Engineer: The site on this HPA2-related acetyltransferase from Nitrincola lacisaponensis combines a largely nonpolar helix face with an exposed strand edge. How does a 79-residue minibinder satisfy both greasy side chains and backbone hydrogen-bonding groups?

The target is: MADGRMVNRITLCPMQPDDLPGVLGLQVAEAQLGYVAPIADILEQFPASAHRHLVKRDNRVIGFFMIDMEYSRVHPFAPRDDLGFRMFMIDQSVQGQGCGSAALKLLPAYLLSCYPDRKQVWLTVNCRNLAAYQCYLRNGFQDTGAQYLDGGFGPQHIMVMPFTSGGIDVR

The starting binder is: MEEHLRAARRFRDVLNASPFEISDIRVGVDEDGYPVFQFRAKGRSEEEIRAFFRERFGEPEVYPTPEGDYWVAVEVRPR

Analyst: All structures and outcomes here are computed, not measured. The binder's first helix lies against target P108, A109 and L112, while its V27 pairs backbones with target L12. Substitutions are always in the binder, and the partners I name belong to the target.

Engineer: The first candidate has R12->I and F37->V. R12 rests on P116, and F37 grazes S113. Is affinity enhanced?

Analyst: No, it is predicted to fall sharply, with no reliable pose. Both side chains shorten, perhaps losing reach or internal support, but their effects are inseparable.

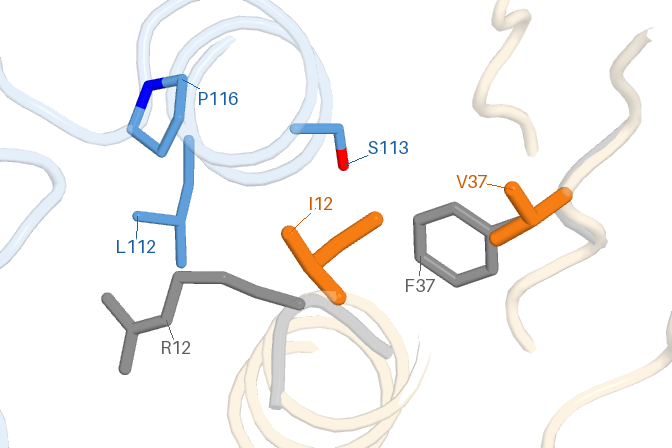
R12->I and F37->V overlaid on the earlier pose near L112, S113 and P116, with old side chains gray, new ones orange and target residues blue. The close-ups each come from a single predicted structure, whose polar contacts are dashed; the text follows the consensus of the predictions, so the two can differ.

Engineer: Do M1->S and V14->A damage the interface? M1 leans on K105 and P108; V14 has no steady partner.

Analyst: No, predicted binding benefits, and this becomes the parent sequence. S1 makes a backbone hydrogen bond with K105, which may help, though A14 could contribute indirectly.

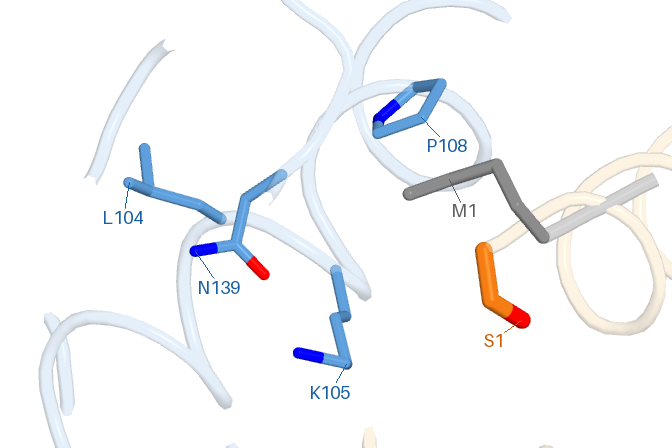
M1->S near target K105 and P108.

Engineer: I25 packs against S113. Would I25->A bind any differently?

Analyst: Yes, far more weakly in the prediction, which finds no dependable pose. A lone methyl probably cannot fill the space against the target helix.

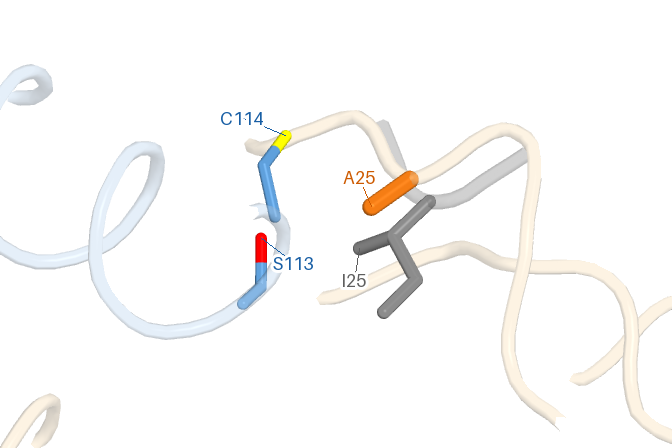
I25->A near target S113 and C114.

Engineer: Do S1->T, A8->I, R26->L and E31->R enhance affinity? S1 bonds to K105, A8 meets A109 and L112, R26 touches C13 near K56, and E31 lacks a steady contact.

Analyst: No, modelled affinity drops steeply and placement becomes uncertain. Branched I8 might crowd the helix, but any of the four could be responsible.

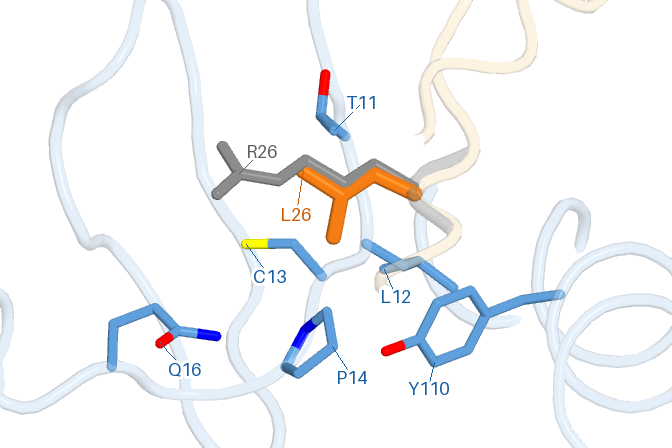
R26->L overlaid on the earlier pose near target T11, C13 and P14.

Engineer: Does R26->H alone hurt? That arginine lies on C13, close to the positive K56.

Analyst: No, the predicted gain is large, and we keep it. H26 packs against both T11 and C13. Its compact, mostly neutral ring probably fits the strand while relieving charge repulsion.

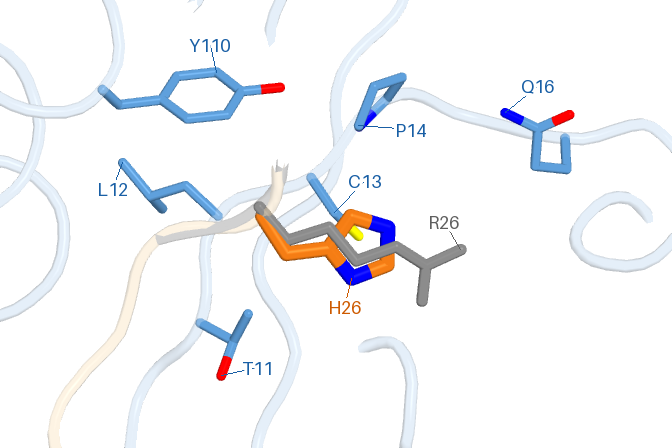
R26->H near target T11 and C13.

Engineer: A73 has no lasting target contact. Would A73->T change binding?

Analyst: Yes, it is predicted to weaken. T73 finds no partner either, so the contacts don't explain it.

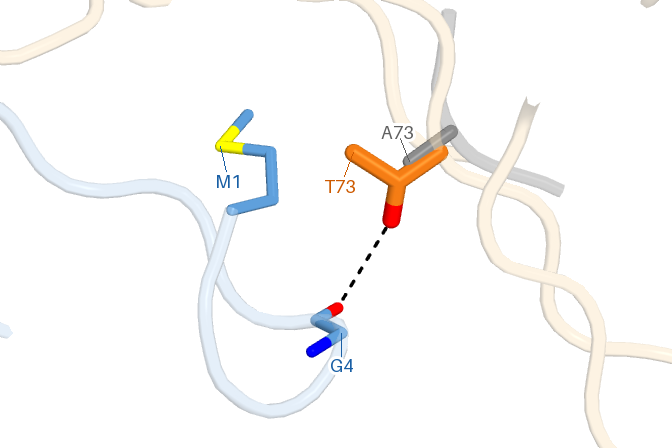
A73->T with target M1 and G4.

Engineer: Do N16->D and G28->S enhance affinity? N16 has no steady partner, and G28 skims I10, T11 and L106.

Analyst: Yes, computed affinity rises, and both carry forward. S28 packs on T11, while D16 stays unengaged. Binder F11 and R12 gain packing on S113, and R12 hydrogen-bonds to its backbone, although binder H4 leaves L106. Serine may steady the strand, but neither substitution is isolated.

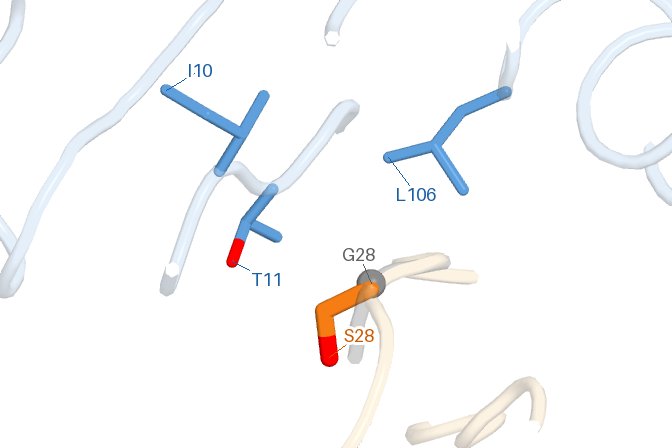
G28->S near target I10, T11 and L106.

Engineer: Do F11->L, R12->K, I25->V and V29->A damage the interface? The first three touch S113, with R12 also on P116 and I25 on C114. V29 brushes I10 and L106.

Analyst: Yes, predicted binding suffers. L11 disengages, K12 touches L112 and P116 but loses the hydrogen bond, and V25 loses C114. A29 gains a backbone bond to I10 and binder H4 regains L106, apparently too little to offset thinner contact around S113.

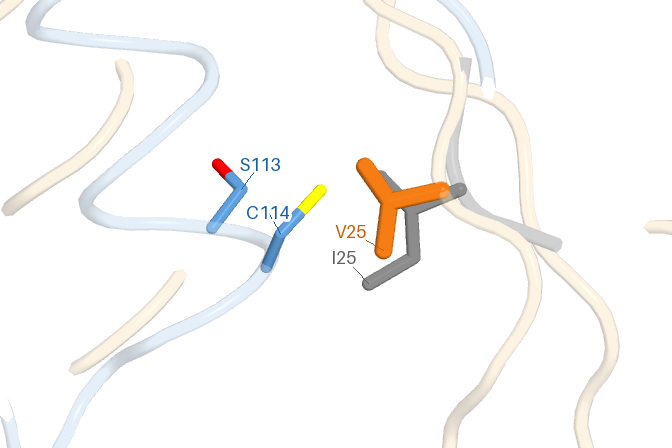
I25->V near target S113 and C114.

Engineer: Would V29->A with E46->Q bind differently? V29 only grazes I10 and L106, and E46 has no regular partner.

Analyst: No, essentially no differently in the model, so the parent sequence stays. A29 makes a backbone hydrogen bond to target R9, without evident benefit, and Q46 remains unengaged.

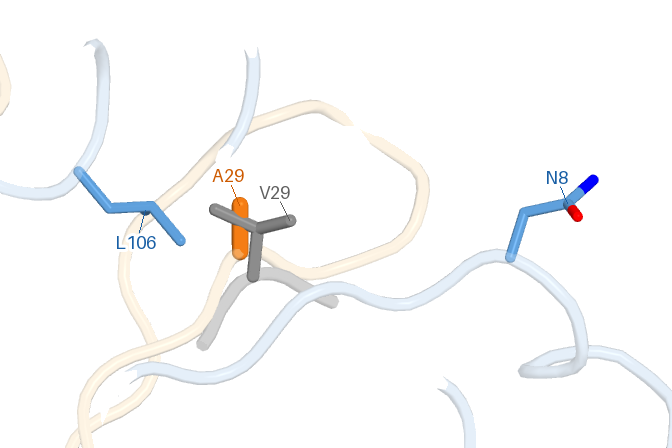
V29->A near target N8 and L106.

Engineer: D24 hydrogen-bonds to Q16. Does D24->H enhance affinity?

Analyst: No, predicted affinity is comparable, so D24 stays. Histidine keeps the bond and adds packing on Q16, suggesting either polar group serves.

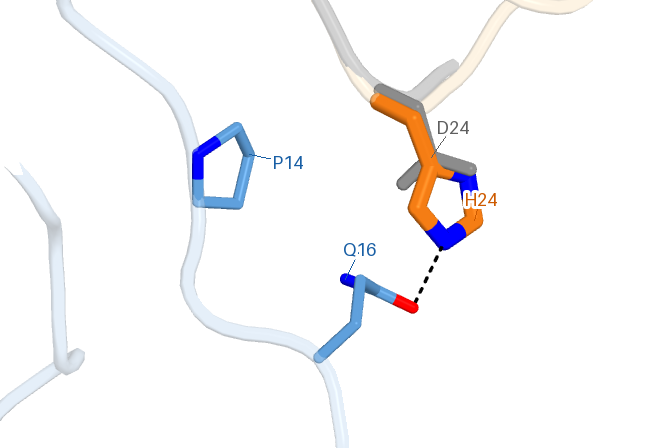
D24->H near target P14 and Q16.

Engineer: Do A8->L and H26->R harm the interface? A8 sits against A109 and L112, and H26 against T11 and C13.

Analyst: Yes, predicted binding suffers badly, leaving no trustworthy pose. Arginine presumably restores the repulsion, but earlier designs dock with it, so crowding by L8 is also suspect.

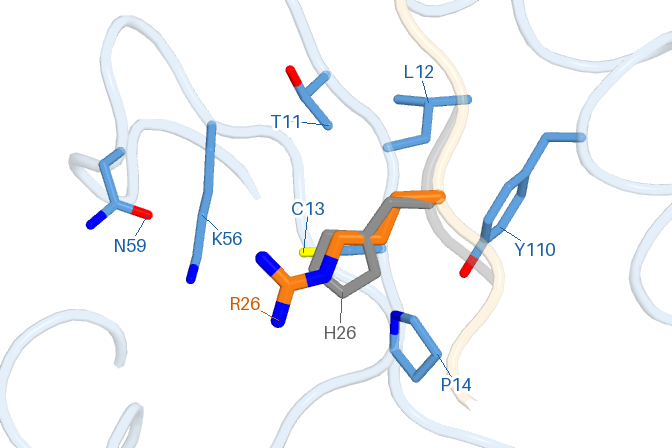
H26->R near target T11, C13 and K56.

Engineer: Would A7->S, D24->H, V29->A and P35->L together bind differently? D24 bonds to Q16, V29 skims I10 and L106, and A7 and P35 have no steady contacts.

Analyst: Yes, more strongly by prediction, making this the parent sequence. H24 adds packing on Q16, A29 remains marginal, S7 stays unengaged, and L35 brushes L106 and A109. Binder R12 gains L112, while binder L5 loses it and F11 leaves S113. Removing proline might regularize its strand, though that is untested alone.

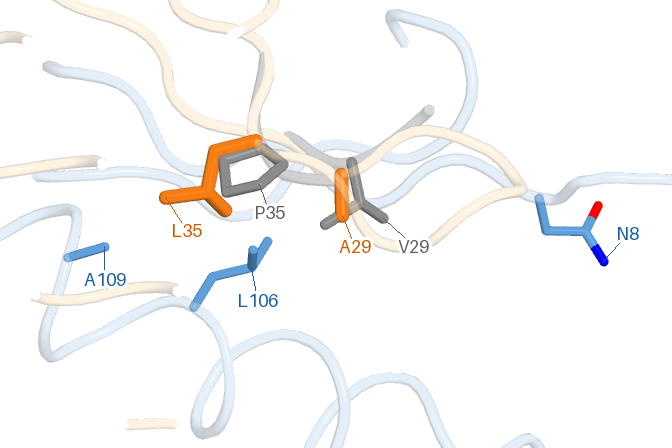
V29->A and P35->L near target L106 and A109.

Engineer: Do R12->A and L35->W enhance affinity? R12 spans L112, S113 and P116, with its backbone bond to S113; L35 grazes L106 and A109.

Analyst: No, computed affinity is greatly diminished. A12 retains only L112. W35 packs on L106 and A109 and binder R9 reaches S165, but binder L5 loses F163 and A8 loses L112. Losing arginine's reach probably matters, though tryptophan may also displace the helix.

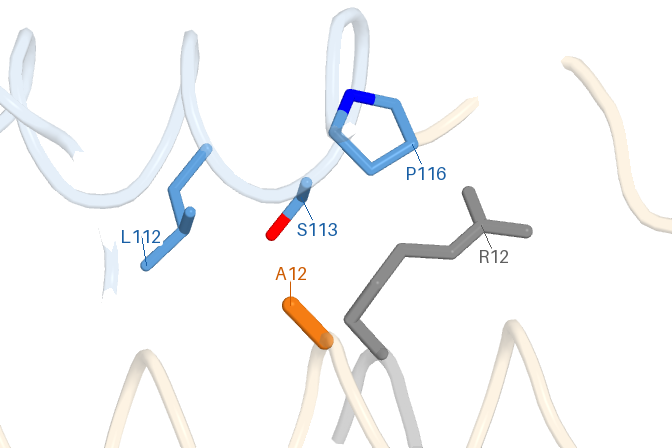
R12->A near target L112, S113 and P116.

Engineer: Does reverting with H24->D and A29->V do damage? H24 bonds and packs with Q16, and A29 lightly touches target R9, I10 and L106.

Analyst: No, predicted binding holds, and the parent sequence stays. D24 keeps the hydrogen bond and V29 the light contacts. This points toward A7->S or P35->L for the earlier gain.

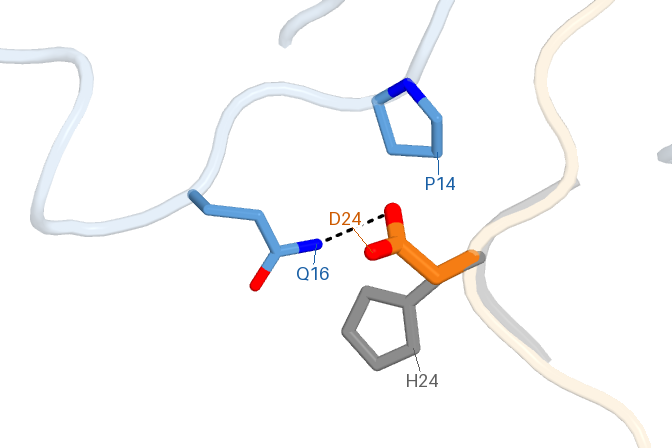
H24->D near target P14 and Q16.

Engineer: L5 lies against P108, F163 and S165. Would L5->M bind differently?

Analyst: No, the prediction is about level, so leucine stays. M5 trades S165 for A109 and L112, while binder R12 loses L112. Either nonpolar chain seems to suit this patch.

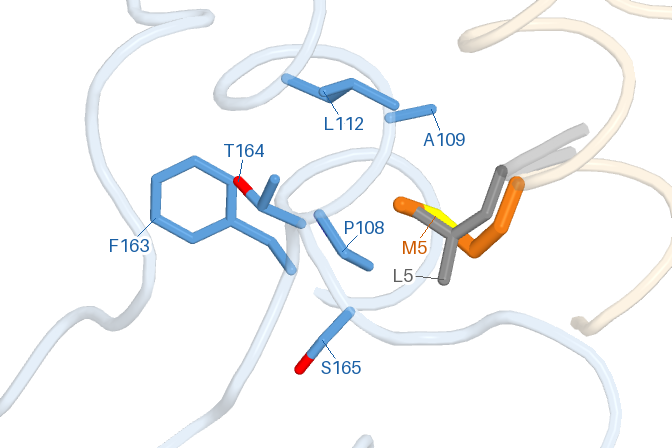
L5->M near target P108, A109, L112 and F163.

Engineer: Do A8->Y and A29->I enhance affinity? A8 nestles against A109 and L112; A29 brushes target R9, I10 and L106.

Analyst: No, predicted affinity collapses, with no credible pose. Every enlargement at position 8 has now accompanied that result, suggesting tight space, although none comes alone.

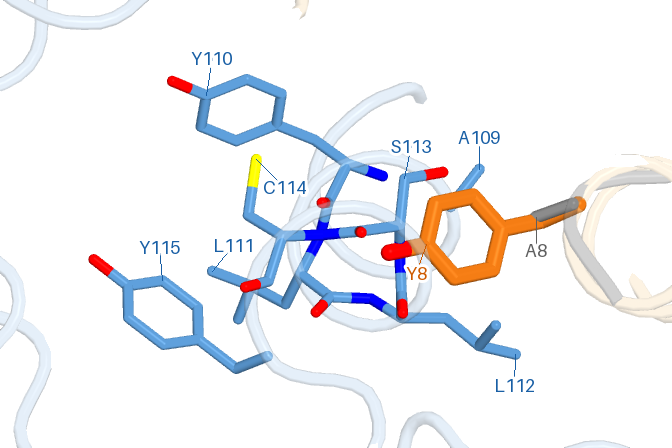
A8->Y overlaid on the earlier pose near target A109, L112 and S113.

Engineer: Do R6->M and L35->A damage the interface? R6 just reaches S165, and L35 skims L106 and A109.

Analyst: No, modelled binding holds, and neither is adopted. M6 grazes D169 and A35 loses contact, while binder S1 bonds to K105 and L5 gains L112. Leucine's bulk at 35 looks dispensable.

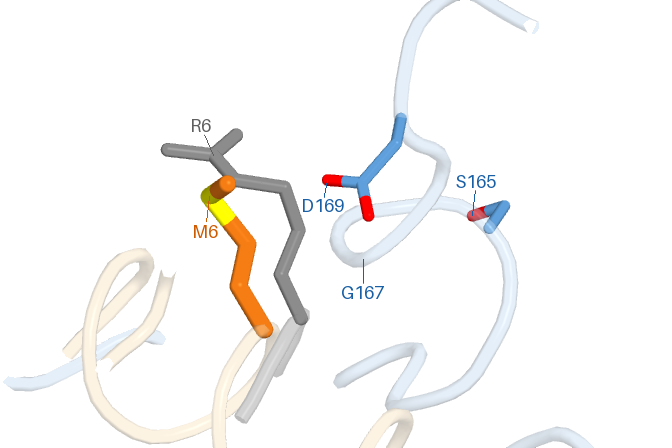
R6->M near target S165 and D169.

Engineer: Which design is best overall?

Analyst: The one carrying M1->S, A7->S, V14->A, N16->D, D24->H, R26->H, G28->S, V29->A and P35->L. It has a confident modelled interface and is predicted to bind far better than the start.

Its sequence is: SEEHLRSARRFRDALDASPFEISHIHVSADEDGYLVFQFRAKGRSEEEIRAFFRERFGEPEVYPTPEGDYWVAVEVRPR

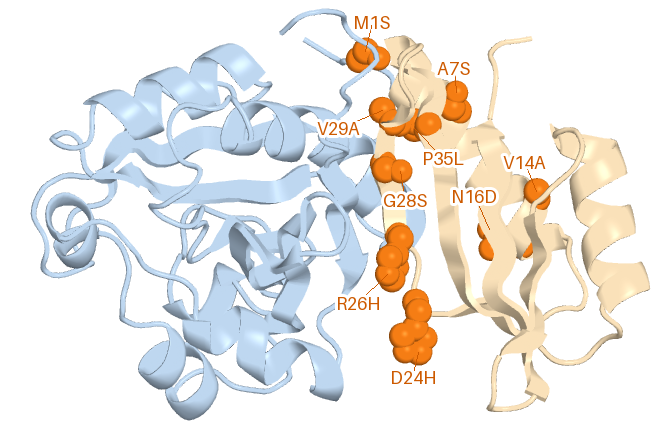
The final complex, with the target pale blue, the binder pale orange and side chains that differ from the start as orange spheres.

Engineer: What does this target want from a binder?

Analyst: Against its helix, the predictions favor leucine or methionine at binder position 5 for P108 and F163, a small alanine at 8 for A109 and L112, and arginine at 12 to span L112 to P116 and bond to the S113 backbone. Isoleucine at 25 supplies nonpolar bulk against S113.

Along the target strand, they favor V27 pairing with L12 and packing on Y110, histidine at 26 over T11 and C13, probably serine at 28, and a hydrogen-bonding group at 24 for Q16. They most directly disfavor alanine at 25 and arginine at 26, near K56. Combined substitutions also caution against enlarging position 8 or replacing R12.